How does a small protein hold a surface that mixes exposed hydrophobic side chains with positive charges? That is the chemical problem at this site on a flavodoxin from Actinomycetes, where loops and helices present valines, a phenylalanine and a histidine among arginines and lysines. Every structure here is modelled, and every binding effect is predicted from those models rather than measured.

Target sequence: MRILVVFESMFGATEEVAKAIGKGLAGAASPEVVNVDEAPRDLTGVGLLVVGGPTHVHGMSRRATRKSAADQVDYPTRSRTGVREWLDSLDEVPAKLAAAAFDTRIDKPRVFTGAASLGVAKRLRRHGCRLVLPAESFFVGTESIDAGPEPGEPERAEAWGAALGAALVRAGS

Starting minibinder, 73 residues: QSYEEDFELFKRRVELLVKLLAEYGNEPDEELLLEFMRKNGIDPEKFLEEYGKDMKKFGGNEEFFRKYEERYR

The predicted pose of the binder on its target:
Amino acid sequence: MRILVVFESMFGATEEVAKAIGKGLAGAASPEVVNVDEAPRDLTGVGLLVVGGPTHVHGMSRRATRKSAADQVDYPTRSRTGVREWLDSLDEVPAKLAAAAFDTRIDKPRVFTGAASLGVAKRLRRHGCRLVLPAESFFVGTESIDAGPEPGEPERAEAWGAALGAALVRAGS
Amino acid sequence: QSYEEDFELFKRRVELLVKLLAEYGNEPDEELLLEFMRKNGIDPEKFLEEYGKDMKKFGGNEEFFRKYEERYR
Repeated sequence: MRILVVFESMFGATEEVAKAIGKGLAGAASPEVVNVDEAPRDLTGVGLLVVGGPTHVHGMSRRATRKSAADQVDYPTRSRTGVREWLDSLDEVPAKLAAAAFDTRIDKPRVFTGAASLGVAKRLRRHGCRLVLPAESFFVGTESIDAGPEPGEPERAEAWGAALGAALVRAGS
Repeated sequence: QSYEEDFELFKRRVELLVKLLAEYGNEPDEELLLEFMRKNGIDPEKFLEEYGKDMKKFGGNEEFFRKYEERYR
């Protein structure tokens, strides 16, 4: 079974979360954890698709918000395109493909931050995917623009990955 | 502007955002949210940019956020 984890990350925190999710999934299968910039458009043979990105101003990133973020630093951001664009580019998605959505955001009520995973989940459903767990947020620090996941969040992401693997086995029966 | 004046502007932006989200329930279509802002004479890019700055500046005000935590967990 092929497991694909597609992430978008500006400054590294979401990449860290995606890798931790992949580590949790590795107990069930060997996942491919890929930057959205290099994610395949052909999902033939994928048995679980996990997609996530940073929350940008109440939603998934857009060209303008990615540019605004990139302008705040003097080095290239980790991803140049976004999960919104990648999801919108998909041609043929296997019927009822098992999927999950995640995001990163600061640890404040959702009304203040939004949650990009909700937009990801909506697009996965529109492609006919079956979401195996509710969309999930992982919290990142606010001390700098490149702050990583909050303490405990990499472990929580790994546990969520293991839960995805378990949910997939139950659904596959 | 003073910290207090900026915080009052932030509170007004929060109230408007809550109102806009109430029109679309708990999982709003982001495109509809932006269109709703435009229909109400609000430049969505400018609003969200200023809101993002306010969240950085006022995100530590736990008392203010507490009244929303139970409703918007």

Each mutant carries one swap in the binder and is compared with the baseline, the best design so far.

## Mutant 1

Problem: Binder Glu30, in helix 2, rests against target Gly59 and forms salt bridges with Arg62 and Arg84. True or false: swapping glutamate 30 to tyrosine weakens predicted binding?

Solution: True, it is predicted to bind less well. The mutant cannot be placed reliably. A bulky ring is probably a poor partner for the arginines.

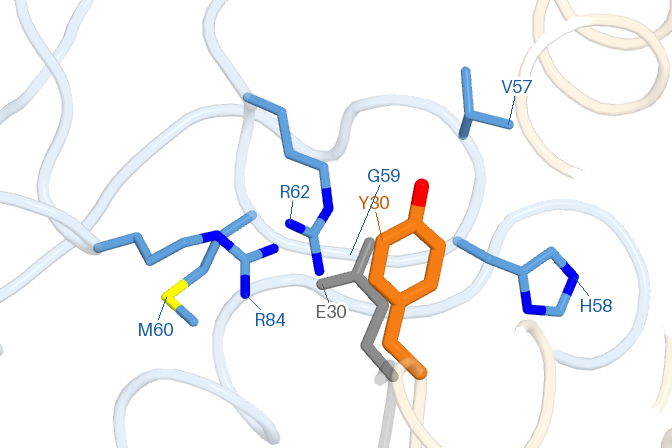
Glutamate 30 to tyrosine, with the old side chain gray, the new one orange, and target residues including Arg62 and Arg84 blue. Each close-up shows one of several predicted models, with close polar atoms joined by dashes; some don't hold up in repeat predictions, and the text doesn't count them.

## Mutant 2

Problem: How would you characterise the outcome of glutamate 30 to methionine, at the same position facing target Gly59, Arg62 and Arg84?

Solution: Impaired binding is predicted, with no trustworthy pose. Methionine is flexible like glutamate, but likely misses the oxygens that accept hydrogen bonds from arginine.

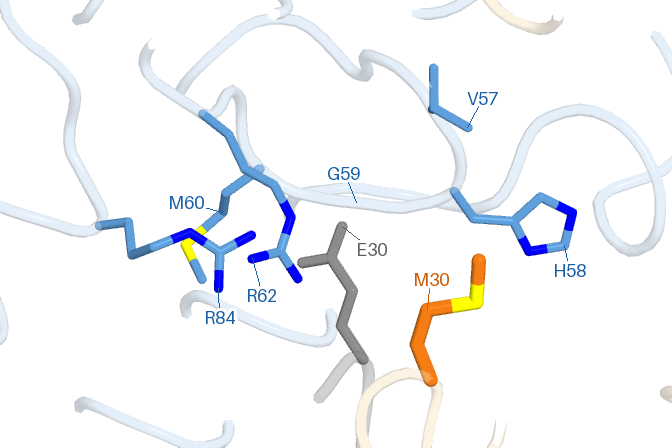
Glutamate 30 to methionine, beside target Gly59, Arg62 and Arg84.

## Mutant 3

Problem: Tell me plainly, does glutamate 30 to serine, opposite those two target arginines, help or harm?

Solution: It harms predicted binding. The binder's placement is uncertain. Serine is polar, but its hydroxyl may not reach far enough to engage the arginines.

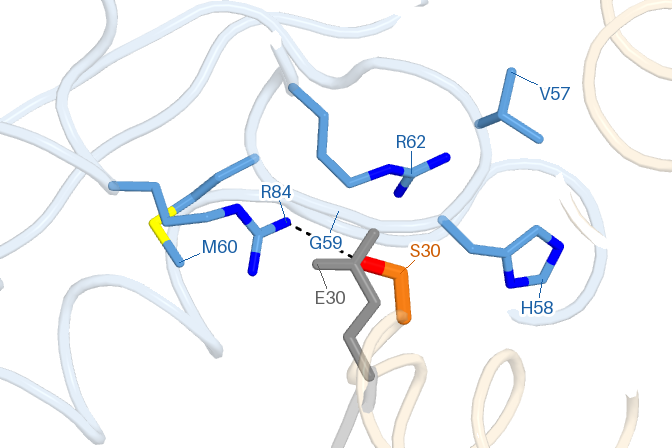
Glutamate 30 to serine, near target Gly59, Arg62 and Arg84.

## Mutant 4

Problem: Glutamate 30 to aspartate shortens the side chain that meets target Gly59, Arg62 and Arg84. Does it raise binding?

Solution: It doesn't; predicted binding is about flat, so the baseline keeps Glu30. Aspartate retains the glycine contact and both salt bridges, suggesting that either carboxylate can reach.

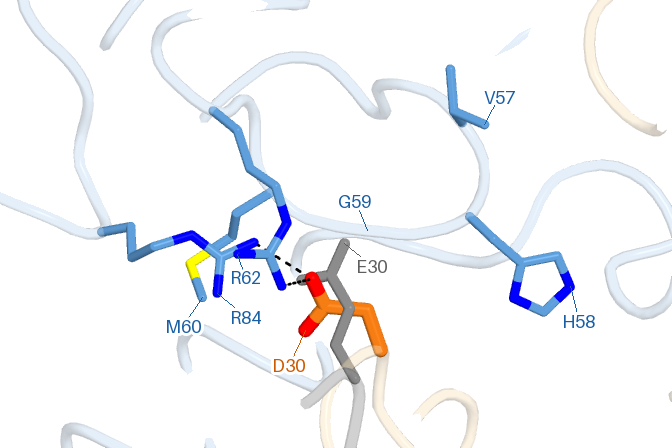
Glutamate 30 to aspartate, with target Gly59, Arg62 and Arg84.

## Mutant 5

Problem: Binder Leu17, in helix 1, lies against target His58. Would leucine 17 to proline hurt the binder's grip?

Solution: Yes, it is expected to weaken binding. No dependable pose emerges. Proline lacks both leucine's reach and a backbone amide hydrogen, so it may lose the contact and distort the helix.

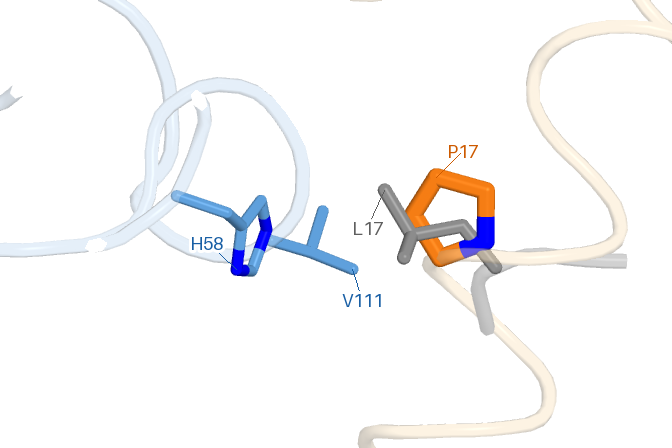
Leucine 17 to proline, overlaid on the earlier pose near target His58 and Val111.

## Mutant 6

Problem: Binder Leu21, in helix 1, touches target His58 and Val111. True or false: with leucine 21 to phenylalanine, the binder falls behind the baseline?

Solution: False; it is predicted to bind better and becomes the baseline. Phe21 meets target Arg110 and Val111, while binder Asp29 and Glu31 gain contacts with target Leu118 and Lys122, respectively. The broader ring may cover the loop more fully and settle the neighbouring interface.

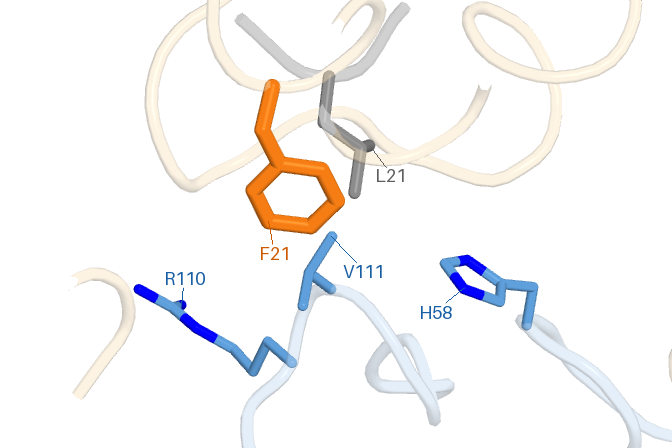
Leucine 21 to phenylalanine, overlaid in the new pose with target His58, Arg110 and Val111.

## Mutant 7

Problem: Binder Tyr72, in the terminal loop, leans on target Val111. How would you characterise the outcome of tyrosine 72 to histidine?

Solution: Computed binding is impaired. His72 makes no lasting target contact, although binder Tyr68 now reaches Val111. The smaller, more polar ring probably covers valine less well.

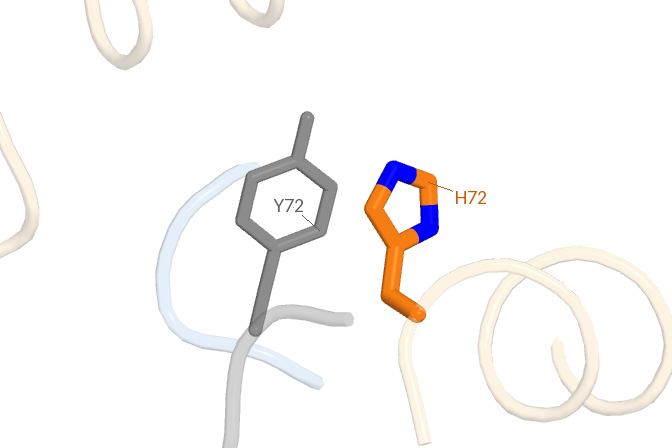
Tyrosine 72 to histidine, overlaid in the new pose, with no target residue near enough to draw.

## Mutant 8

Problem: Binder Phe21 sits against target Arg110 and Val111. Plainly, does phenylalanine 21 to isoleucine help or harm?

Solution: It harms modelled binding. Ile21 keeps only Val111, and binder Phe64 and Phe65 lose touch with target Phe112 and Lys108, respectively. With both leucine and isoleucine ranking below phenylalanine, a broad ring seems to suit this spot.

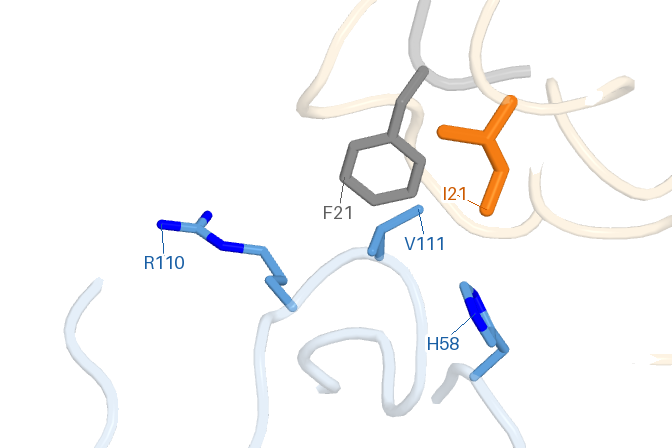
Phenylalanine 21 to isoleucine, beside target His58, Arg110 and Val111.

## Mutant 9

Problem: Binder Glu31, in helix 2, forms salt bridges with target Lys122, Arg123 and Arg126. Does glutamate 31 to methionine raise binding?

Solution: It doesn't; it lowers predicted binding sharply. The complex has no reliable arrangement, plausibly because a neutral, hydrophobic side chain cannot pair with that cluster of positive charges.

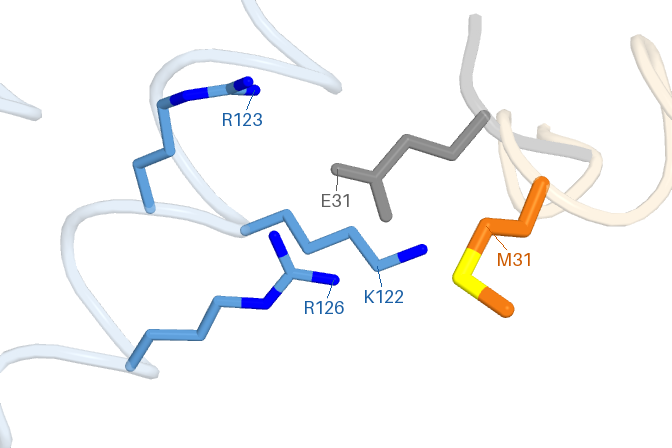
Glutamate 31 to methionine, overlaid on the earlier pose with target Lys122, Arg123 and Arg126.

## Mutant 10

Problem: With Phe21 in place, binder Glu30 still meets target Gly59, Arg62 and Arg84. Would glutamate 30 to methionine hurt the grip in this setting?

Solution: Yes, it is predicted to weaken binding greatly. The pose is again unresolved. Phe21 apparently cannot make up for removing the arginines' polar partner.

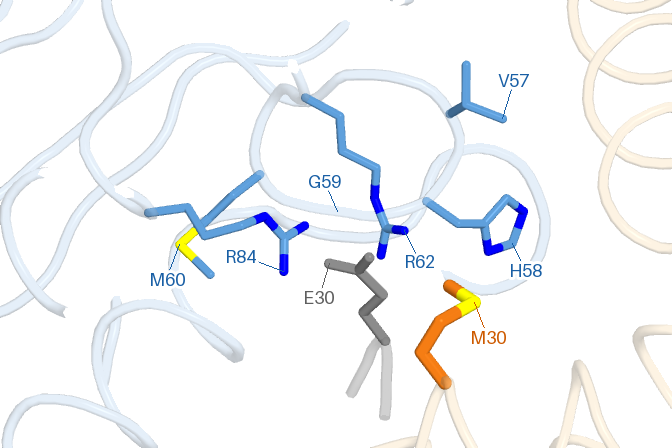
Glutamate 30 to methionine, near target Gly59, Arg62 and Arg84.

## Mutant 11

Problem: Glutamate 30 to glutamine turns the carboxylate facing target Arg62 and Arg84 into an amide. True or false: the binder no longer binds as well?

Solution: False; it is predicted to bind about as well, and the baseline stays. Gln30 hydrogen-bonds to both arginines and the backbone of target His56 and Val57, and touches His58 and Gly59. Binder Glu31 gains salt bridges to the same arginines, while some packing against target Leu118 and Lys122 is lost. Hydrogen bonds and a neighbouring acid may therefore stand in for the charge.

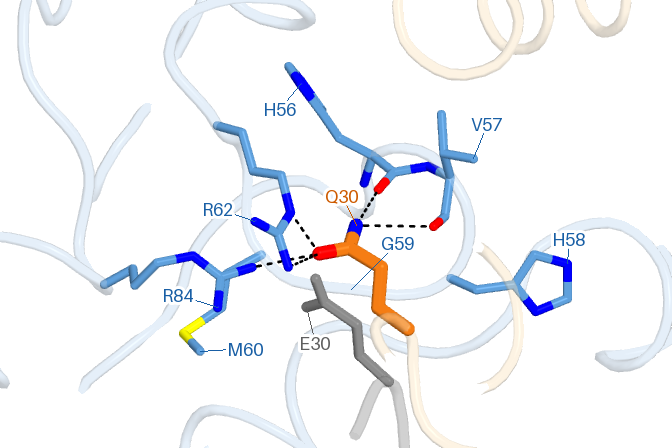
Glutamate 30 to glutamine, among target His56, Val57, Arg62 and Arg84.

## Mutant 12

Problem: Return to binder Tyr72, against target Val111. How would you characterise the outcome of tyrosine 72 to asparagine?

Solution: Impaired binding is expected. Asn72 only grazes target Pro109, Arg110 and Val111. Like histidine, it probably offers too little nonpolar surface.

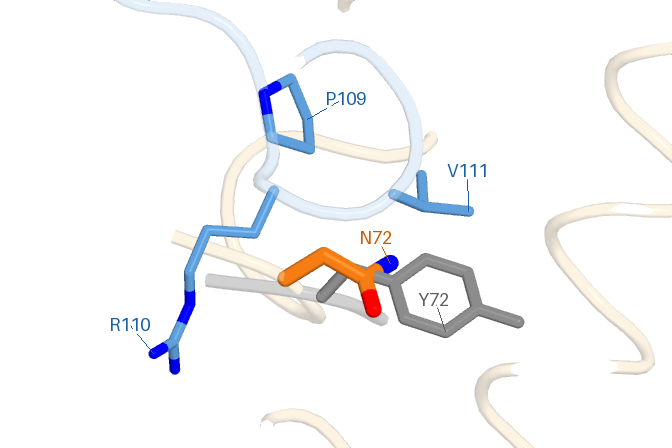
Tyrosine 72 to asparagine, near target Pro109, Arg110 and Val111.

## Mutant 13

Problem: Binder Asn26, in a loop, has no persistent target contact. Tell me plainly, does asparagine 26 to methionine help or harm?

Solution: It harms predicted binding. Met26 finds no stable partner either, and binder Asp29, Glu30 and Glu31 lose packing against target Leu118, Gly59 and Lys122, respectively. Direct contacts don't explain this; the loop's shape may change.

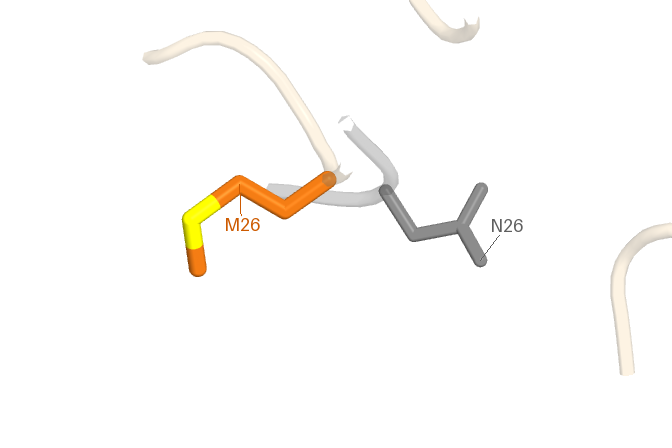
Asparagine 26 to methionine, overlaid in the new pose, with no target residue within drawing range.

## Mutant 14

Problem: Binder Glu30 touches target Gly59 and pairs with Arg62 and Arg84. Does glutamate 30 to aspartate raise binding in the Phe21 baseline?

Solution: It does, by prediction, and Asp30 is carried forward. It gives up Gly59, keeps both salt bridges and adds one to target Arg123. Binder Phe21 also gains target His58, and binder Tyr68 gains Pro109 and Val111. Since this swap is about neutral alongside Leu21, its benefit seems to depend on how Phe21 seats the binder.

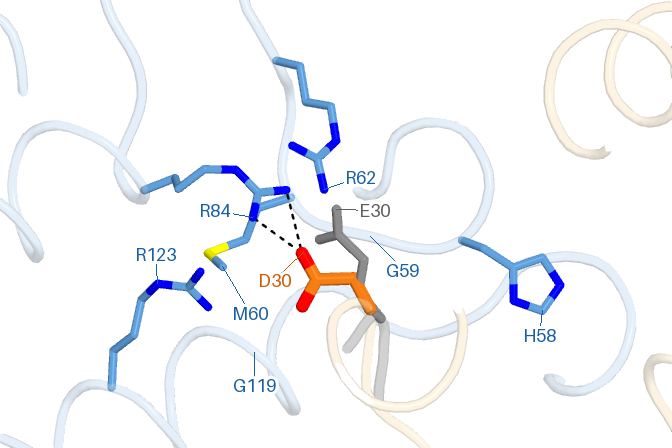
Glutamate 30 to aspartate, among target Arg62, Arg84 and Arg123.

## Mutant 15

Problem: Binder Phe65, in helix 4, contacts target Lys108 and Phe112. Would phenylalanine 65 to methionine hurt the grip?

Solution: No, it is predicted to improve it greatly, and Met65 joins the baseline. It touches the same residues, while binder Gly59 loses its backbone hydrogen bond to target Lys108 and binder Glu69 leaves target Pro109. These contacts don't explain the gain, though a flexible chain may fit more comfortably than a ring.

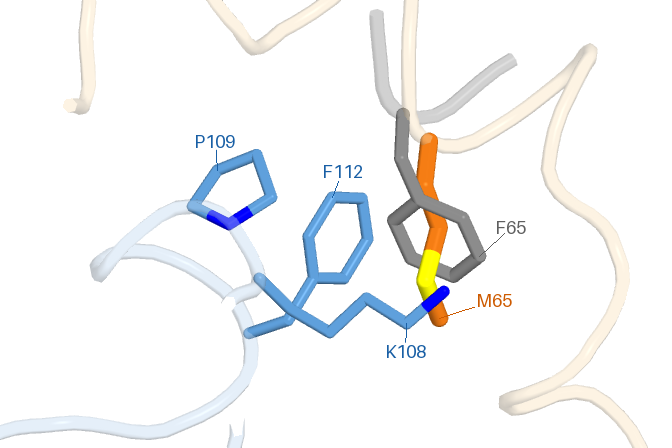
Phenylalanine 65 to methionine, beside target Lys108, Pro109 and Phe112.

## What this target wants

The best design combines leucine 21 to phenylalanine, glutamate 30 to aspartate and phenylalanine 65 to methionine. Its interface is confidently modelled, and its predicted binding is far better than the starting design's.

Final sequence: QSYEEDFELFKRRVELLVKLFAEYGNEPDDELLLEFMRKNGIDPEKFLEEYGKDMKKFGGNEEFMRKYEERYR

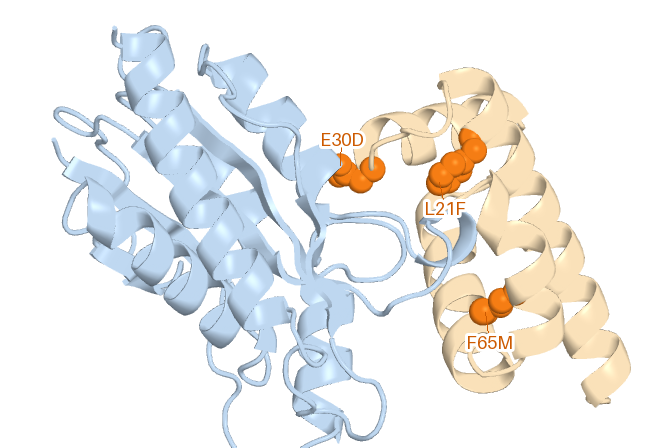
The final complex, with the target pale blue, the binder pale orange and the changed side chains as orange spheres.

The predictions favor hydrophobic cover for the target loop from Lys108 to Phe112. Binder Phe10, Val14, Tyr51, Met55, Phe64, Met65 and Tyr68 surround target Phe112, though only position 65 is varied here, with methionine preferred to phenylalanine. Against target Val111, they favor large aromatic rings at binder positions 21 and 72.

They also favor acids facing the target's positive charges. Binder Glu31 pairs with target Lys122, Arg123 and Arg126. Binder Asp30 pairs with target Arg84 and Arg123, its Arg62 bridge being absent from the final model. Glutamate and glutamine are workable at position 30, but aspartate ranks best alongside Phe21.

The swaps to avoid, on these predictions, are tyrosine, methionine or serine at binder position 30, methionine at 26 or 31, smaller side chains at 21 or 72, and proline at 17 in helix 1.